The target is a DUF2294 domain-containing protein from Bacillota.

Target sequence: MKIDVKTLEKLVWIIYKRFFIEKGKLKDIQIKIDQYIQIRMVLVYKGIETKIHIDARPYVNEDIIIDSQGSIRYGFLKLNYAKMLQEWVKDIPQVSVNNTQIRVKNEYLQDIRLNSQEIELELY

Starting binder: SIIDELLEAAEEEGSESVVEFFRFLKRTGSSGAGDIVIALIERLFNFFSPDNPEYILSFADDYDQ

Every structure and every effect on binding described here is a computed prediction, not a measurement.

The first trial changes binder alanine 60 to serine and aspartate 61 to glutamate, which is predicted to be harmless. In this terminal loop, Ser60 only grazes target Leu77, where alanine rested. Glu61 loses a hydrogen bond to target Asn80 but keeps the backbone bond to Lys78. With no gain, the starting binder stays.

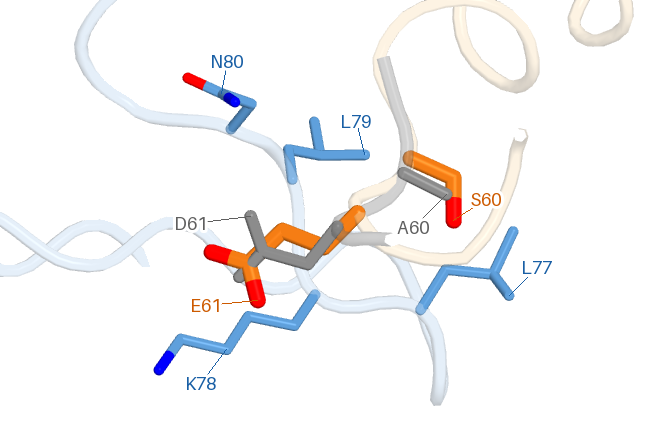
Alanine 60 to serine and aspartate 61 to glutamate near target Leu77 to Asn80, with old side chains gray, new ones orange and target residues blue. Each close-up shows one of several predicted models, with close polar atoms joined by dashes; the text counts only contacts that most of the models share.

Changing glutamate 5 to arginine and proline 50 to serine is predicted to make no real difference, and neither is kept. In helix 1, Arg5 still touches target Phe19, but its positive charge cannot sustain the salt bridge to Arg18. Ser50 loosens a loop contact with target Tyr45, while a new salt bridge from binder Asp51 to target Lys46 may compensate.

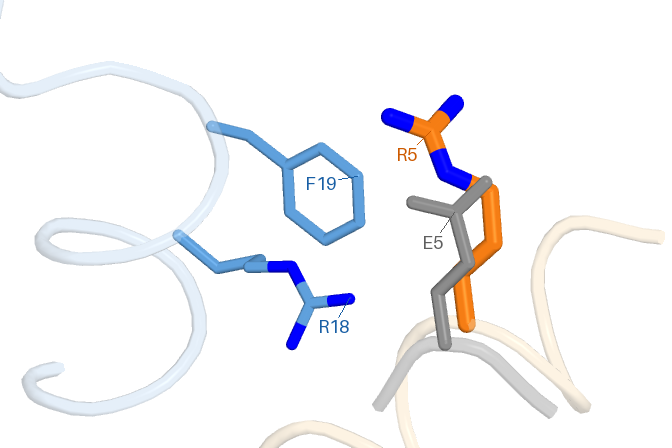
Glutamate 5 to arginine beside target Arg18 and Phe19.

Next come glutamate 13 to alanine and phenylalanine 59 to methionine, predicted to be neutral and left behind. Ala13 settles against target Ile14. In helix 4, Met59 trades target Met84 for Leu79 and retains the backbone bond to Asn80, so a flexible hydrophobic chain seems able to replace the ring here.

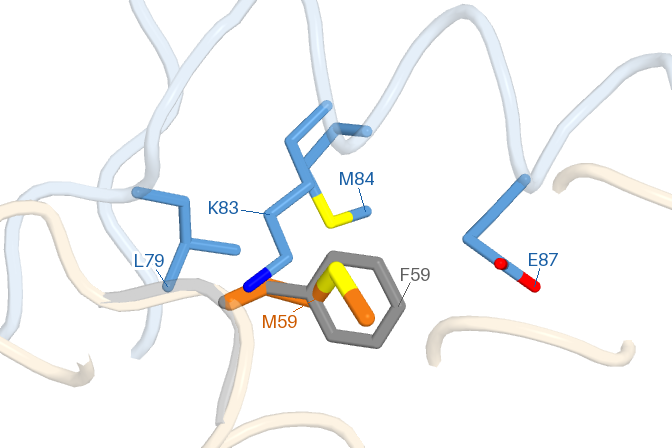
Phenylalanine 59 to methionine among target Leu79, Lys83, Met84 and Glu87.

Glycine 29 to alanine with leucine 44 to lysine is predicted to be harmful, and the pair is dropped. Leu44, in helix 3, lay against target Met41 and Trp88, whereas Lys44 finds no stable partner. A charge facing this hydrophobic patch is the likely cause, although Ala29 also gives up glycine's faint contact with target Tyr108.

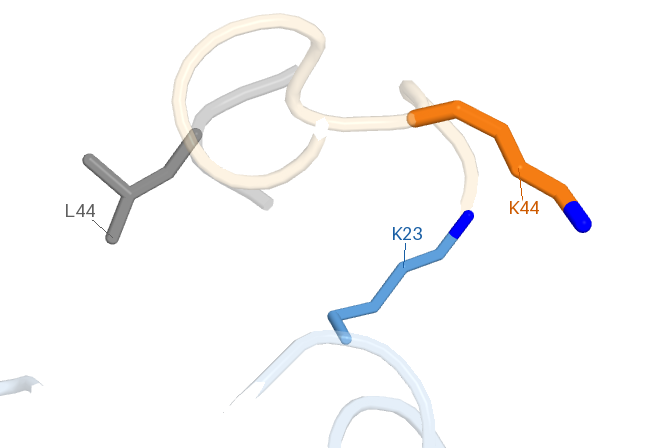
Leucine 44 to lysine with target Lys23, the old binder overlaid on the new pose.

The prediction for proline 50 to glutamate and aspartate 61 to glycine is no change, so the starting binder remains. Glu50 hardly reaches target Tyr45, and Gly61 loses the hydrogen bonds to target Lys78 and Asn80. These loop contacts appear dispensable, or are offset as binder Asp51 again pairs with target Lys46.

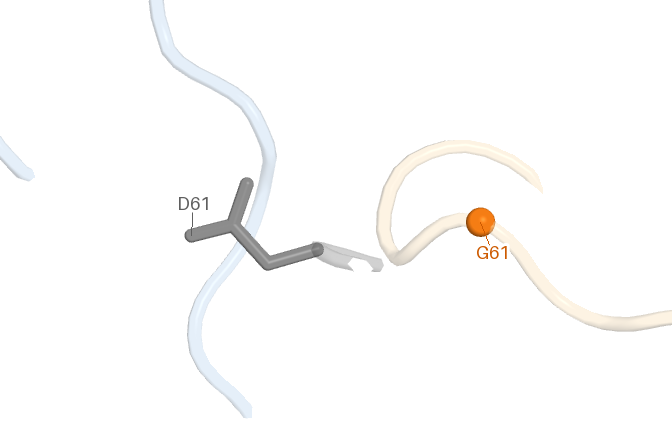
Aspartate 61 to glycine, the old binder overlaid on the new pose, with no target residue near enough to draw.

Phenylalanine 24 to tryptophan and isoleucine 36 to arginine are together predicted to be harmless, and are not adopted. The larger ring in helix 2 keeps target Met1 and Leu123 and adds Leu121. Arg36 hydrogen-bonds to target Gln94, which isoleucine simply touched, but binder Arg43 loses its salt bridge to target Asp91, perhaps cancelling the gains.

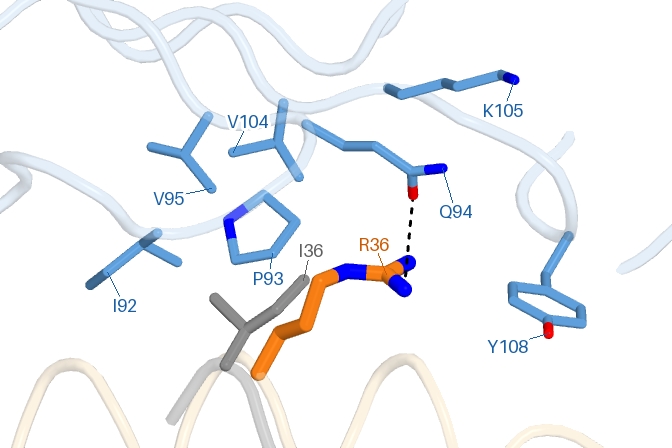
Isoleucine 36 to arginine near target Ile92, Gln94 and Tyr108.

A trial of serine 17 to tryptophan and phenylalanine 24 to tyrosine is predicted to be very harmful and is discarded. Ser17, in helix 2, hydrogen-bonded to target Thr7. Tryptophan loses that bond and spreads over target Met1 and Ile3, while binder Val18 loses touch with target Lys10. Tyr24 keeps its old partners, so bulk at position 17 is the stronger suspect.

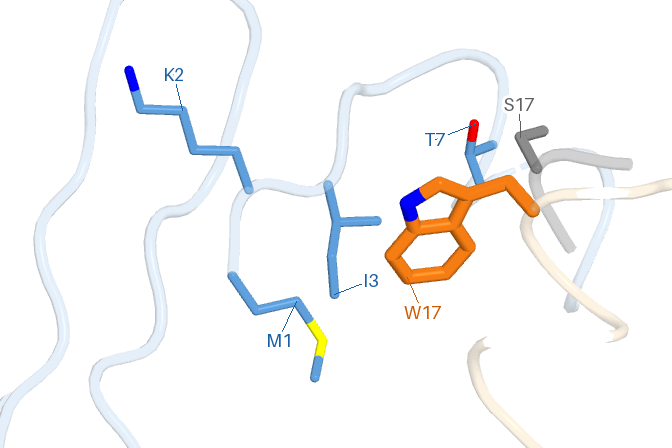
Serine 17 to tryptophan beside target Met1, Ile3 and Thr7.

Phenylalanine 21 to valine with isoleucine 41 to methionine is predicted to be helpful, giving a new best design so far. Val21 keeps target Met1 and Ile3 but releases Leu11. The longer, unbranched Met41 adds target Tyr16 to Ile15 and Phe20. Helices 2 and 3 may sit more comfortably on this hydrophobic surface, though neither substitution is tested alone.

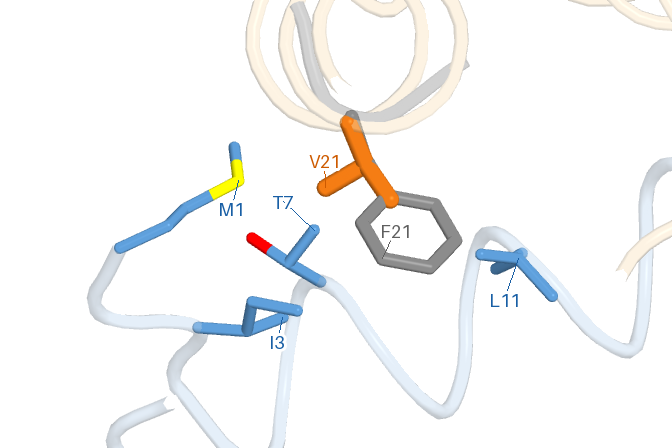
Phenylalanine 21 to valine near target Met1, Ile3, Thr7 and Leu11.

On this new background, phenylalanine 47 to tyrosine and phenylalanine 59 to methionine are predicted to be harmful, and both are set aside. Tyr47 adds a hydrogen bond to the backbone of target Glu87, but binder Tyr55 loses its bond to that residue and binder Arg43 its bridge to target Asp91. Met59 keeps its partners and was tolerated earlier, suggesting that the new hydroxyl disturbs the polar network.

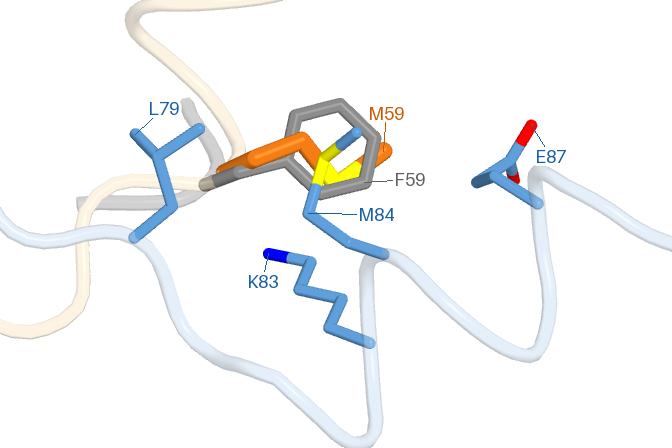
Phenylalanine 59 to methionine beside target Leu79, Lys83, Met84 and Glu87.

Alanine 33 to tyrosine and leucine 44 to valine come next, are predicted to be helpful, and join the best design so far. Ala33 had no lasting contact, whereas tyrosine reaches from helix 3 to target Ile64 and Tyr108. Val44 gives up target Met41 and Leu43 but stays on Trp88, which binder Phe48 now also touches. The benefit could come from the new aromatic contact, this repacking, or both.

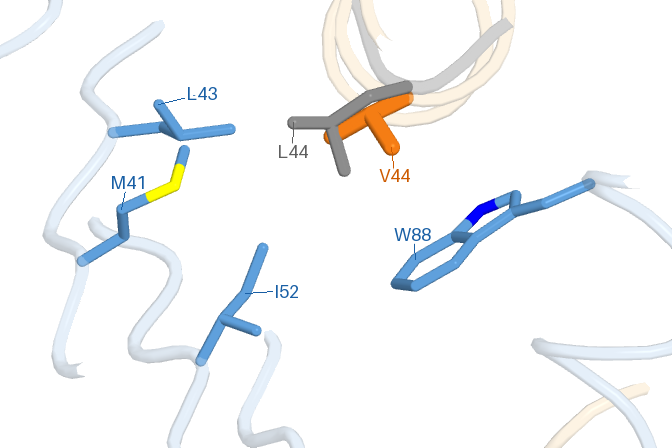
Leucine 44 to valine near target Met41, Leu43, Ile52 and Trp88.

Predicted to be harmful, isoleucine 38 to alanine with alanine 60 to methionine goes no further. Ile38, in helix 3, covered target Ile15 and Phe19, while alanine only brushes Phe20. Met60 meets target Leu77 just as alanine did, so the lost hydrophobic cover probably explains the decline.

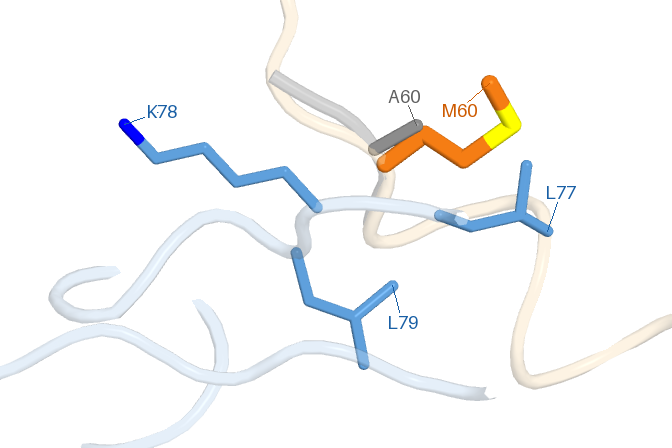
Alanine 60 to methionine beside target Leu77, Lys78 and Leu79.

Serine 30 to alanine and serine 58 to proline are predicted to be helpful and are carried forward. Position 30 lies against target Tyr108 before and after, and position 58 still only skims target Lys83. The contacts do not explain the gain, though alanine's preference for helices might steady the start of helix 3.

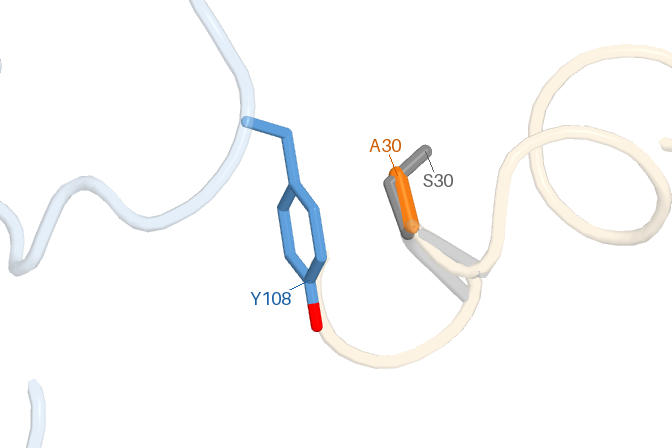
Serine 30 to alanine next to target Tyr108.

With phenylalanine 24 to valine and aspartate 61 to glutamate, predicted binding is unchanged, as is the best design so far. Val24 holds target Met1 but falls short of Leu123, and Glu61 keeps the backbone bond to target Lys78 while leaving Asn80. An aromatic ring seems optional at position 24.

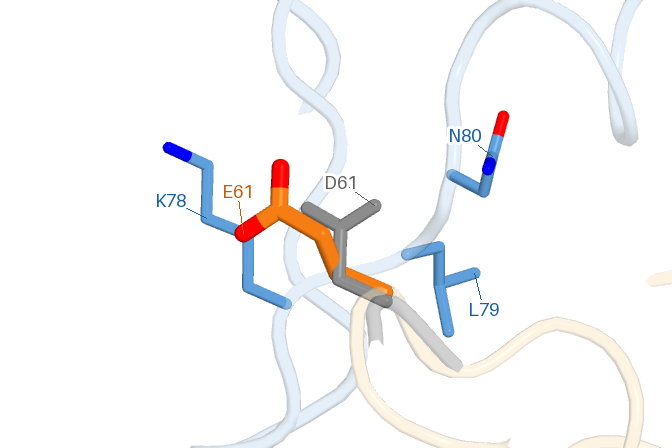
Aspartate 61 to glutamate near target Lys78, Leu79 and Asn80.

Glutamate 13 to aspartate with valine 18 to alanine is predicted to be harmless, and is not retained. Asp13 moves its salt bridge from target Lys17 to Lys10. Ala18 has only a light hold on target Lys10, Leu11 and Ile14, but binder Val21 now meets Leu11, possibly making up for it.

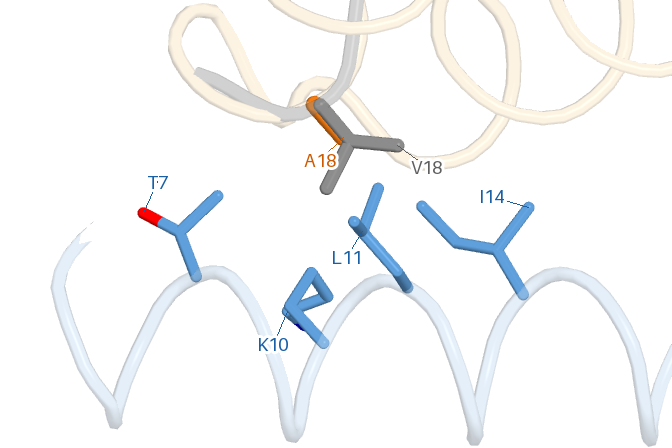
Valine 18 to alanine among target Thr7, Lys10, Leu11 and Ile14.

No net effect is predicted for glutamate 42 to asparagine and aspartate 61 to glutamate, so neither stays. Asn42 rests against target Phe20 as glutamate did, suggesting that the charge matters little there. Glu61 adds target Leu79 to its neighbours.

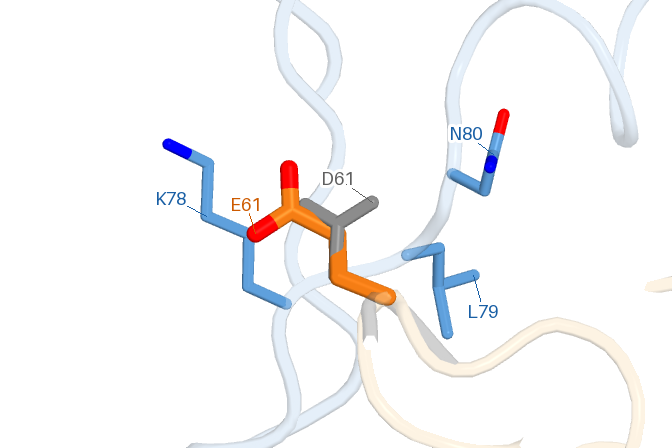
Aspartate 61 to glutamate alongside target Lys78, Leu79 and Asn80.

Leucine 40 to isoleucine, also paired with aspartate 61 to glutamate, is predicted to be neutral and is not taken up. Either isomer offers target Ile92 a similar hydrophobic surface, and Glu61 again preserves the backbone bond to target Lys78.

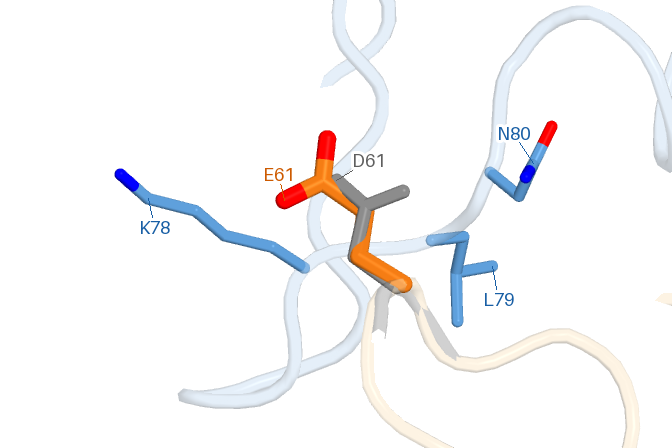
Aspartate 61 to glutamate with target Lys78, Leu79 and Asn80.

The overall best design carries Val21, Ala30, Tyr33, Met41, Val44 and Pro58. It is predicted to bind far better than the starting binder, with a confidently modelled interface.

Final binder: SIIDELLEAAEEEGSESVVEVFRFLKRTGASGYGDIVIALMERVFNFFSPDNPEYILPFADDYDQ

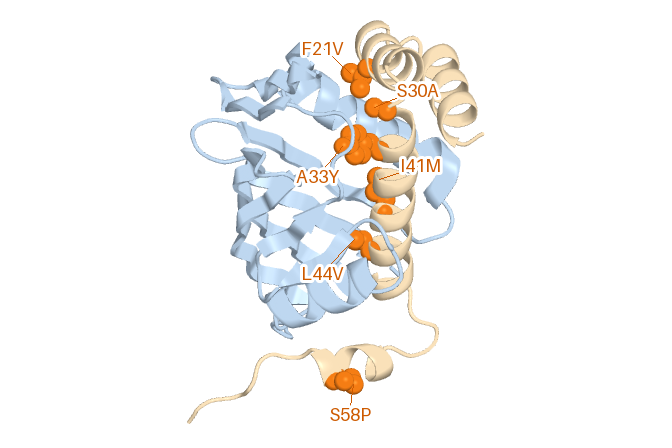
The final complex, with the target pale blue, the binder pale orange and side chains that differ from the start as orange spheres.

Against this target, the predictions favor a hydrophobic face on helix 3. Binder Ile38, Met41 and Phe45 cover the patch around target Ile15 and Phe20, while Val44 and Phe48 meet target Trp88, and Tyr33 extends the interface to target Ile64 and Tyr108. On helix 2, they favor a small hydrogen-bonding residue at 17 for target Thr7 and a compact hydrophobic one at 21 for target Met1 and Ile3. Binder positions 5, 13, 50 and 61 accept varied side chains.

The predictions argue against tryptophan at binder position 17, lysine at 44, alanine at 38 and tyrosine at 47, although each was tried only alongside another substitution. Overall they favor hydrophobic side chains sized to their sites, since extra bulk or an added hydrogen bond does not reliably help.